Substitutions in a minibinder against tRNA pseudouridine synthase A

The starting design was a 63-residue minibinder whose three helices sat against a surface, made mostly of loops, on tRNA pseudouridine synthase A from Verrucomicrobiota. All structures and binding outcomes here were predicted by computation, and none was measured.

Target sequence: MWRRLKLTVAYDGAPFAGWQSQSHHNTVQDHLERVFERVTGGVVRVHGAGRTDAGVHALAQCAHVDVLKLLPAERWIKTLNALLPVTVRVLRCRYVSKDFHACFSAKGKIYRYRIWAAPVLPPFEYRRAWHVAQPLDLKILKSAAKHFVGTHDFEAFAANRGKSASRTGSSRGEPEQSTVRTINSVRVRQKGPCVIMEFDGEGFLYKMVRLMAGALVKCGLGKMRVGEITSRLHSGKIGSARFTAPPEGLYLVRVRY

Starting binder sequence: MHKGDIQFIEESAEMALRVARELLRAGETKSAKKLLYALKKFVIKNAPRKVRKKFLKLINALL

Backbone model:
């Protein structure tokens, strides 16, 4: 008698230790699960389409949850939002087929990275954009962004989880997981002092968008040659200019199904 | 998206297999296969070798 509920969730990531629950910390998943437990009286697991790091935002994270209690979708939205912190909002809710899975059914994601490229960061951009006080060369950013498009091995643009990796050991057998990913587009635009990078891809590795954004900004500051992006994709080597862009500029915009 | 967390992949795959078996018992074969193919594609692309081999065996047994 359980039904699958699909949620569209927006959040300000700044107060949270990311999306994924791990050790009873303050995560978006933790808040959602606690609120569902209060409403339903039973343990409820919330399954997200993808993890966002600590401090990373979402305009439309997708999740699913299985419930025994059947409320109209509008009642779910009202009830959940009344109990959630103001920094997390259920925007949409609907019942879906039991064969829908927020993670496994996803065909792609769009991320947005926002940079405030001016000497002074306005207060309303605090924790909403990466403040880069130096000029960024937009032509170089657009040129560099094109190098990411297509299917590549993105190992050089992925973070290792809990160890210092050496590339020399990973060539001896089948890799722990595939690091080959497909990027459909990387679009760079500027609106006033705000530079916006949008990454459309079929899937992303851990910290991949932040590492790509870091490389693009380094190119735009003249601190890294555009050709270095291609060199790193081919070699898989982590160069000395590698930089993980701050989380406050990153937004999960949409998950495609 | 896949985050490289082995625990996340295993837990999600196990729950998806449970749902697929429930659908098969209910005679909802089309829905069960849709879920199993989505899981299979995800596991091939994202799971570590040992985890991938385990779940592909379980998935293929239900297909």
């Amino acid at each position: 008698m359980w039904r699958r509920l699909k949620l569209t969730v927006a959040y300000d990531g700044a107060p949270f230790a990311g999306w994924q629950s791990q050790s009873h910390h303050n995560t978006v998943q933790d808040h959602l699960e606690r609120v569902f437990e209060r409403v339903t009286g039973g343990v409820v697991r919330v399954h997200g389409a993808g993890r966002t790091d600590a401090g990373v935002h979402a305009l439309a994270q997708c999740a699913h949850v299985d419930v025994l209690k059947l409320l109209p979708a509008e009642r779910w939205i009202k009830t959940l939002n009344a109990l959630l912190p103001v920094t997390v909002r259920v925007l949409r809710c609907r019942y879906v087929s039991k064969d829908f899975h927020a993670c496994f059914s996803a065909k792609g994601k769009i991320y947005r990275y926002r940079i405030w490229a001016a000497p002074v960061l306005p207060p309303f951009e605090y924790r909403r954009a990466w403040h880069v006080a130096q000029p960024l060369d937009l032509k170089i950013l657009k040129s560099a962004a094109k190098h990411f498009v297509g299917t590549h091995d993105f190992e050089a643009f992925a973070a290792n989880r809990g160890k210092s990796a050496s590339r020399t050991g990973s060539s001896r057998g089948e890799p722990e997981q595939s690091t080959v990913r497909t990027i459909n587009s990387v679009r760079v635009r500027q609106k006033g002092p705000c530079v916006i990078m949008e990454f459309d891809g079929e899937g992303f590795l851990y910290k991949m968008v932040r590492l790509m954004a870091g490389a693009l900004v380094k190119c735009g500051l003249g601190k890294m040659r555009v050709g270095e992006i291609t060199s790193r994709l081919h070699s898989g080597k982590i160069g000395s200019a590698r930089f993980t862009a701050p989380p406050e500029g990153l937004y999960l915009v949409r998950v495609r199904y | 998206m896949h985050k490289g967390d082995i625990q996340f992949i295993e837990e999600s795959a196990e729950m998806a297999l449970r749902v697929a078996r429930e659908l098969l018992r209910a005679g909802e074969t089309k829905s069960a296969k849709k879920l199993l193919y989505a899981l299979k594609k995800f596991v091939i692309k994202n799971a570590p070798r040992k985890v991938r081999k385990k779940f592909l065996k379980l998935i293929n047994a239900l297909l």

Binder helices 1 and 2 met around target Cys103 and Phe104. Helix 1 also reached target Trp2, Arg45 and His47, helix 2 reached Asp99 and Arg181, and helix 3 engaged Glu174 and Glu176. Each trial made one substitution in the reference, the best binder up to that point, and was compared with it.

1. Glu22Leu replaced a helix 1 glutamate that lay against target Trp2 and hydrogen-bonded to it. Predicted binding was greatly impaired. Leu22 held no steady contact, and binder Ser31 left target Asp99, although binder Glu28 gained a salt bridge to target Lys98. Leucine's side chain cannot accept a hydrogen bond, which probably loosened this edge of the interface.

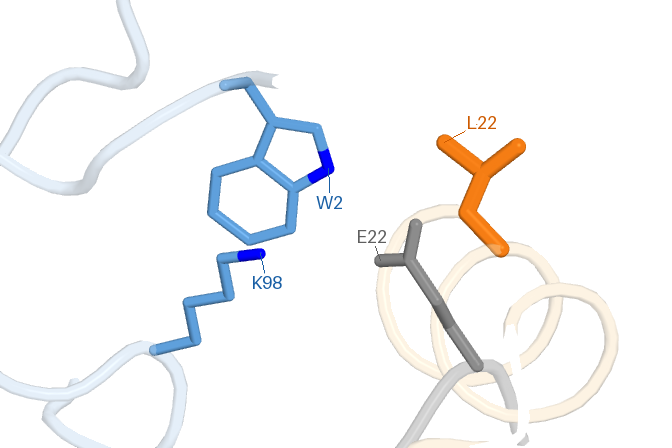
Glu22Leu with target Trp2 and Lys98, showing the old side chain in gray, the new one in orange and target residues in blue. In every panel, a dashed line is a polar contact in that particular model; the text goes by what most predictions agree on, which may be fewer bonds.

2. Ser31Arg changed a helix 2 serine that touched target Asp99 and shared a hydrogen bond with it. With it in place, the binder was predicted to underperform the reference. Arg31 still touched the aspartate but formed neither a hydrogen bond nor a salt bridge, suggesting that a short hydroxyl group suited the spacing better than a long cation.

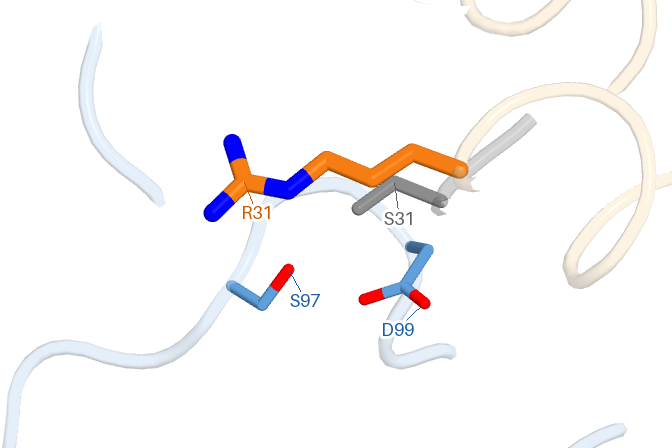
Ser31Arg with target Ser97 and Asp99.

3. Phe42Tyr added a hydroxyl to the helix 2 ring resting on target Cys103 and Phe104. Modelled binding was stronger than that of the reference, and the substitution was carried forward. Tyr42 kept both partners, so the contacts did not explain the gain. A more polar ring tip may have suited its surroundings.

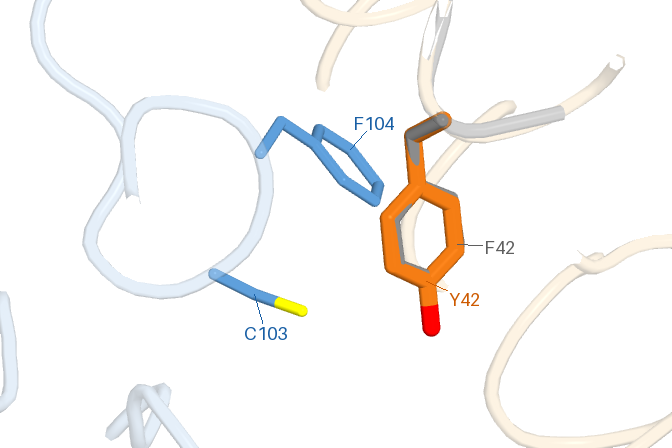
Phe42Tyr with target Cys103 and Phe104.

4. Ala47Arg altered the loop between helices 2 and 3, where alanine grazed target Glu176. All told, the variant was expected to bind far more weakly. Arg47 did not pair with that glutamate and only brushed target Phe104, while binder Met1 and Phe8 lost target Gln177 and Cys103, respectively. The bulky side chain may have disturbed how the binder was seated.

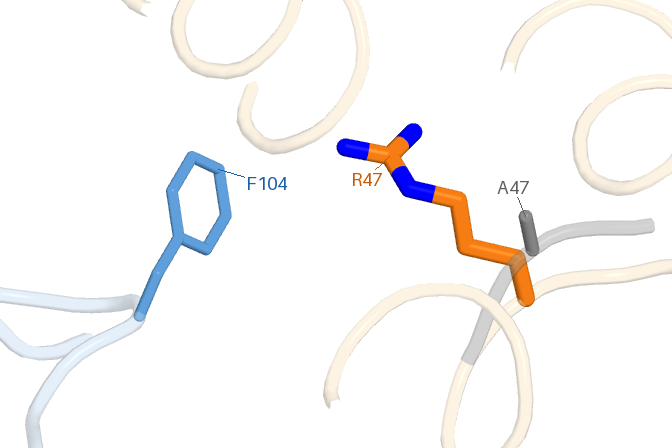
Ala47Arg with target Phe104.

5. Ala13Val enlarged a helix 1 residue at the fringe of target Phe104. On evaluation, the substitution hurt predicted binding. Val13 had no lasting target contact, and binder Met1, Phe8 and Ser12 lost packing, although binder Asp5 gained a salt bridge to target Arg161. Branched valine is less favorable in helices than alanine and may have displaced its neighbors.

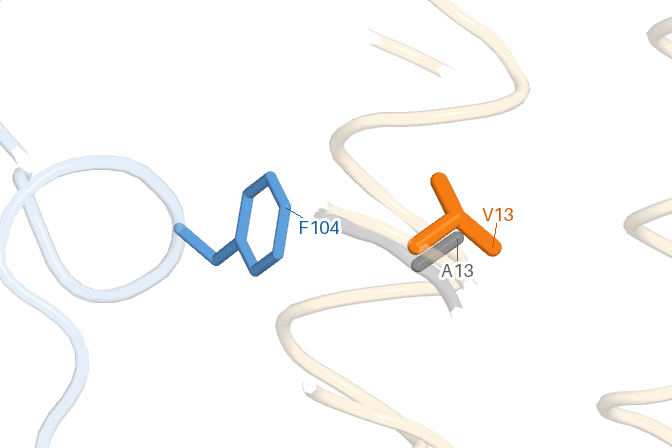
Ala13Val with target Phe104.

6. Leu35Val shortened a helix 2 side chain that leaned on target Asp99. Predicted binding was severely impaired. The variant could not be placed reliably on the target, so no new contacts could be assigned. Leucine's reach and shape may have been needed to seat this helix.

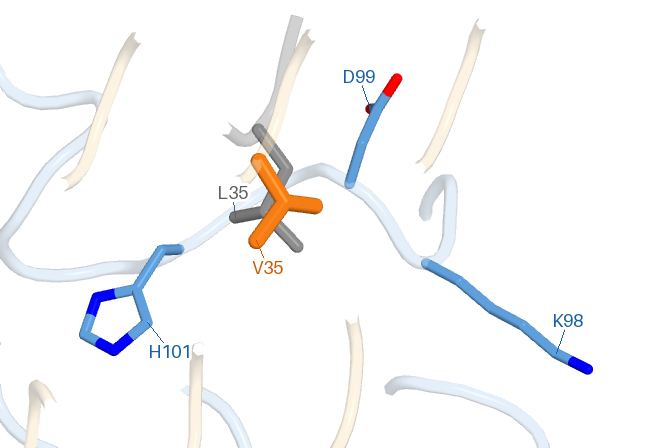
Leu35Val with target Lys98, Asp99 and His101.

7. Lys34Gly removed another helix 2 side chain lying against target Asp99. The resulting binder was predicted to fall far short of the reference. Gly34 scarcely reached the aspartate, binder Ser31 lost it, and binder Glu11 lost its salt bridge to target Arg45, though new salt bridges formed elsewhere. Both the missing positive side chain and glycine's flexibility probably contributed.

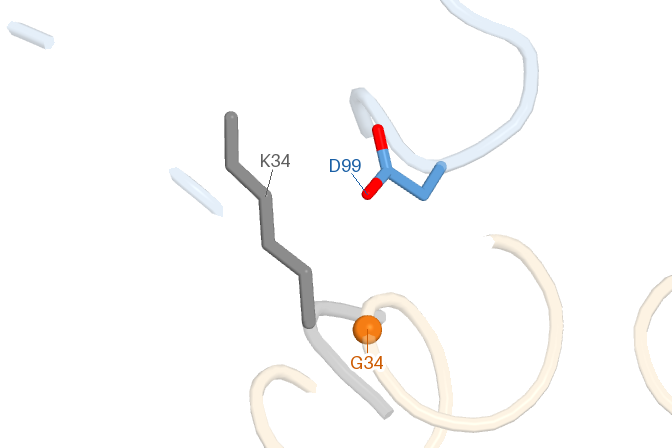
Lys34Gly with target Asp99.

8. Asp5Glu lengthened an acid early in helix 1 that, in the reference, lay against target Arg51 and formed a salt bridge with it. Computed binding was stronger, and this variant became the reference. Glu5 kept both interactions and added a hydrogen bond to target Gln177. The extra methylene plausibly let it reach both partners.

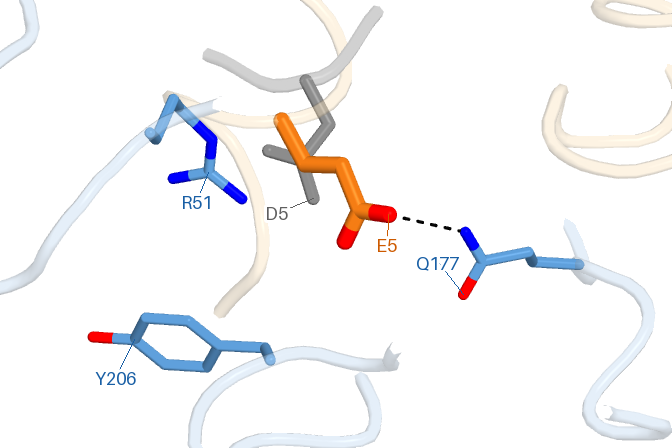
Asp5Glu with target Arg51, Gln177 and Tyr206.

9. Glu5Ser put a short, neutral residue in place of the glutamate engaging target Arg51 and Gln177. Overall, the variant was predicted to bind more weakly. Ser5 hydrogen-bonded to the arginine, but the salt bridge, the packing and the bond to the glutamine were gone. A hydroxyl apparently made up only partly for lost charge and length.

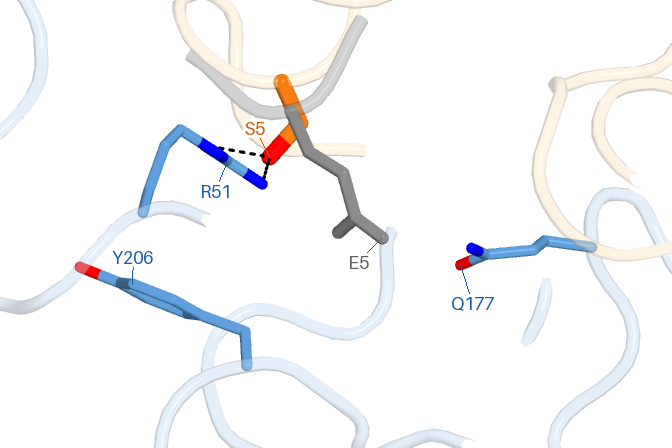
Glu5Ser with target Arg51, Gln177 and Tyr206.

10. Glu11Lys reversed the charge of the helix 1 residue that formed a salt bridge with target Arg45. The substitution hurt modelled binding badly. Lys11 found no stable partner on the target. The likely cause was the exchange of an attractive ion pair for two neighboring positive charges.

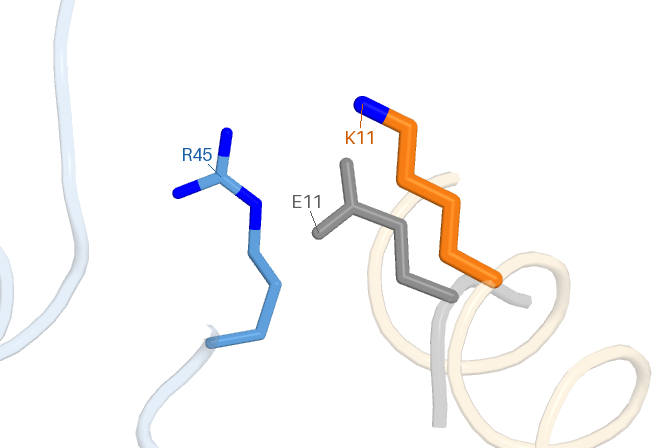
Glu11Lys with target Arg45.

11. Ser12Thr added a methyl group to a helix 1 serine set against target Phe104. Predicted binding was sharply impaired. Thr12 still touched the ring, as binder Leu35 now did, but binder Leu23 and Ser31 lost target Lys98 and Asp99, respectively. Even this small addition may have crowded the site and pushed other contacts apart.

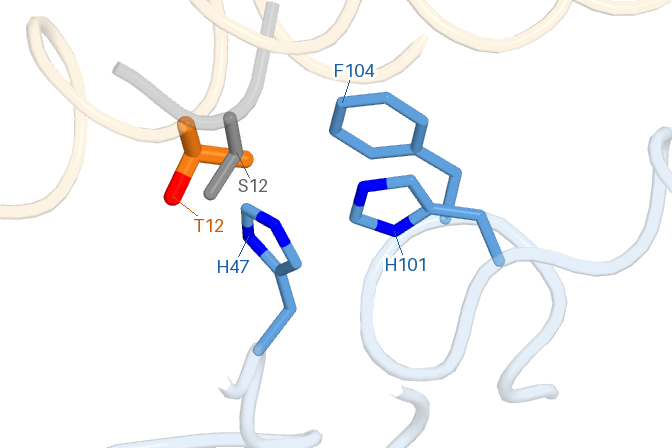
Ser12Thr with target His47, His101 and Phe104.

12. Glu5Pro replaced the helix 1 glutamate linking target Arg51 and Gln177. With proline in place, the binder was expected to underperform the reference by a wide margin. It shifted on the target, Pro5 met target Arg161 instead, and binder His2, Gly4 and Phe8 each lost a contact. Proline lacks a backbone amide hydrogen as well as a charge, which may explain why it cost more than serine.

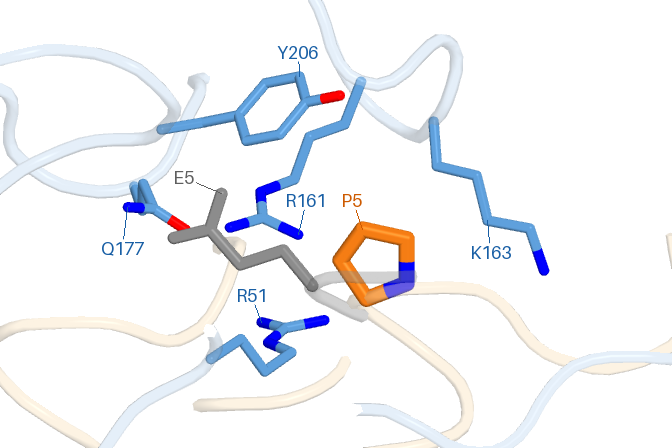
Glu5Pro with target Arg51, Arg161, Gln177 and Tyr206.

13. His2Gly removed a ring in the binder's N-terminal loop that rested on target Tyr206. Relative to the reference, predicted binding was weaker. Gly2 made no persistent contact, and binder Gly4 lost its backbone hydrogen bond to target Gln20. Contact between the two rings probably helped hold the terminus in place.

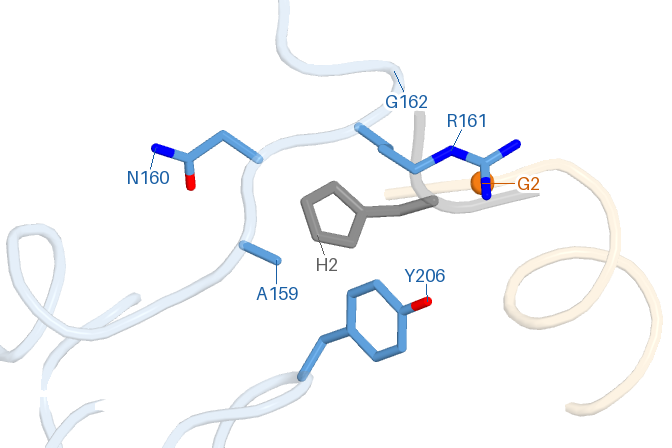
His2Gly with target Asn160, Arg161 and Tyr206.

14. Leu35Lys introduced a positive charge where leucine met target Asp99. All told, the variant was computed to bind far more weakly. As with valine, no dependable placement emerged. The nearby acid apparently did not compensate for putting a charge where nonpolar packing had been.

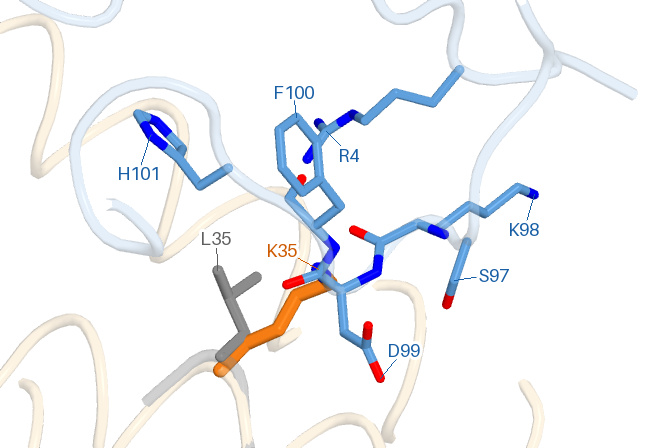
Leu35Lys laid onto the earlier design's pose, with target Arg4, Lys98, Asp99 and His101.

15. Leu39Ala trimmed a helix 2 side chain in contact with target Phe104. The substitution helped predicted binding and was carried forward. Ala39 still touched the ring, binder Ser12 gained a backbone hydrogen bond to target His101, and binder Met15 reached target Arg4 and His64, although binder Glu5 lost its salt bridge. The smaller residue probably let the helices settle closer around the ring.

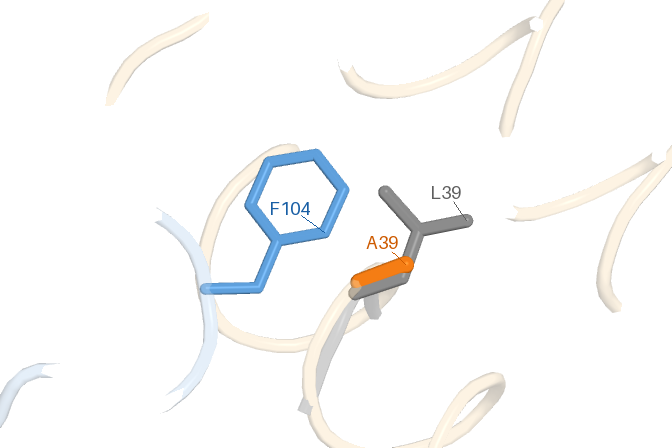
Leu39Ala with target Phe104.

16. Ala16Asn placed a larger, polar residue where helix 1 touched target Phe104. Modelled binding was greatly impaired. Asn16 remained on the ring, and binder Gln7, Phe8 and Glu11 gained contacts around target Gln20 and Ser21, but binder His2, Gly4 and Met15 each lost one. An amide likely fitted poorly against the aromatic surface and nudged the helix.

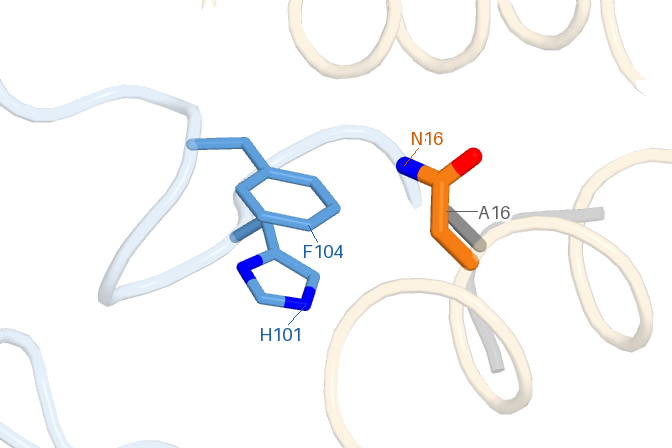
Ala16Asn with target His101 and Phe104.

17. Ala38Val enlarged a helix 2 alanine that also bordered target Phe104. With valine in place, the binder was predicted to trail far behind the reference. Val38 kept that contact, but binder Gly4, Glu5 and Glu11 lost interactions with target Gln20, Arg51 and Arg45, respectively. Added bulk at the ring may have levered helix 1 away.

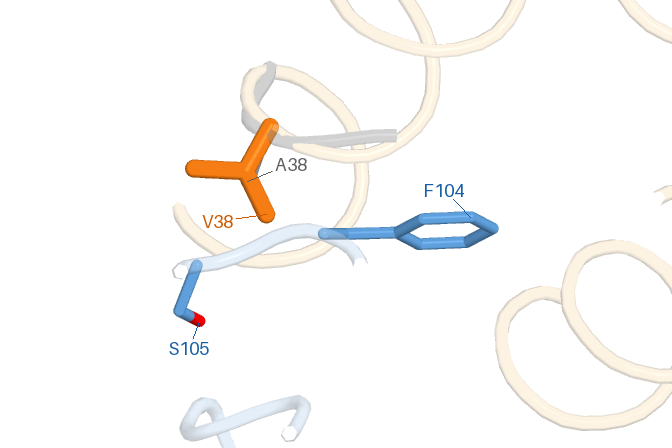
Ala38Val with target Phe104 and Ser105.

18. Leu35His replaced the leucine that by now touched both target Asp99 and His101. Against the reference, predicted binding was far weaker. His35 kept the aspartate contact and hydrogen-bonded to the backbone of target Lys98, but no longer touched target His101. Binder His2, Gly4 and Ser31 lost contacts while Gln7 and Phe8 gained others. Together with valine and lysine, histidine suggested a need for leucine's shape as well as its nonpolar character.

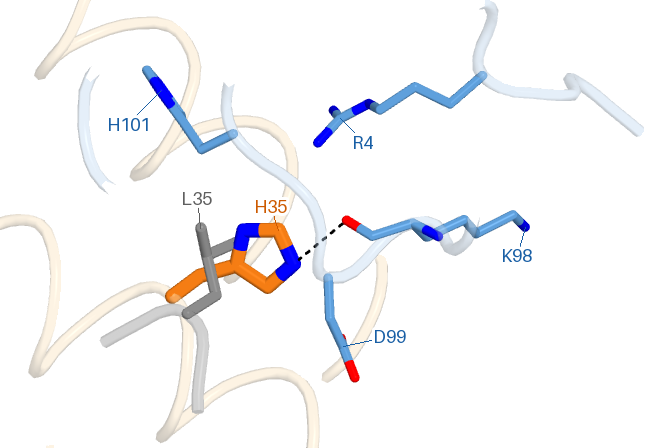
Leu35His with target Arg4, Lys98, Asp99 and His101.

The best design overall was Asp5Glu/Leu39Ala/Phe42Tyr. It was predicted to bind far better than the starting design, and its interface was modelled with confidence.

Final binder sequence: MHKGEIQFIEESAEMALRVARELLRAGETKSAKKLLYAAKKYVIKNAPRKVRKKFLKLINALL

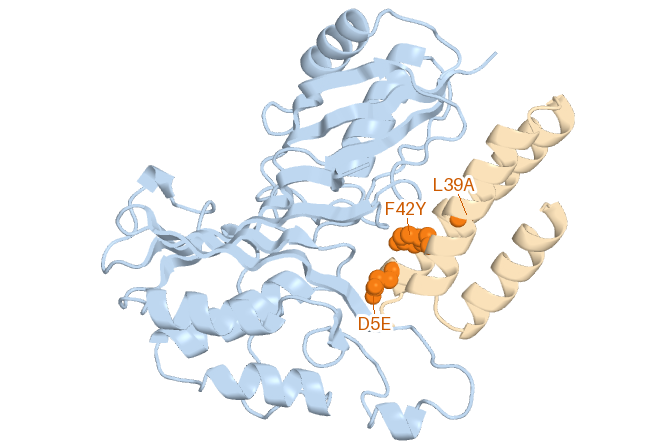
The whole final complex, with the target in pale blue, the binder in pale orange and the side chains changed by Asp5Glu/Leu39Ala/Phe42Tyr as orange spheres.

The predictions favored a close fit around target Phe104, made by small binder residues (Ser12, Ala16, Ala38 and Ala39) and flanked by an aromatic ring at position 42, where tyrosine outdid phenylalanine. At target Asp99 and His101, they favored the binder's short hydrogen-bonding Ser31, positive Lys34 and nonpolar Leu35. Along helix 1, they favored acids at binder positions 11 and 22, facing target Arg45 and Trp2. Near the binder's N terminus, they favored the His2 ring and a glutamate at position 5, which in the final complex lay against target Arg51 and Tyr206 without its earlier salt bridge or hydrogen bond.

The predictions disfavored added bulk at binder positions 12, 13, 16, 31, 38 and 47, glycine in place of a contacting side chain, and serine or proline at position 5. They also disfavored leucine at 22, a positive charge at 11 and every tested replacement of Leu35. New positive residues near target acids brought no predicted benefit, so a side chain's fit appeared to matter more than complementary charge alone.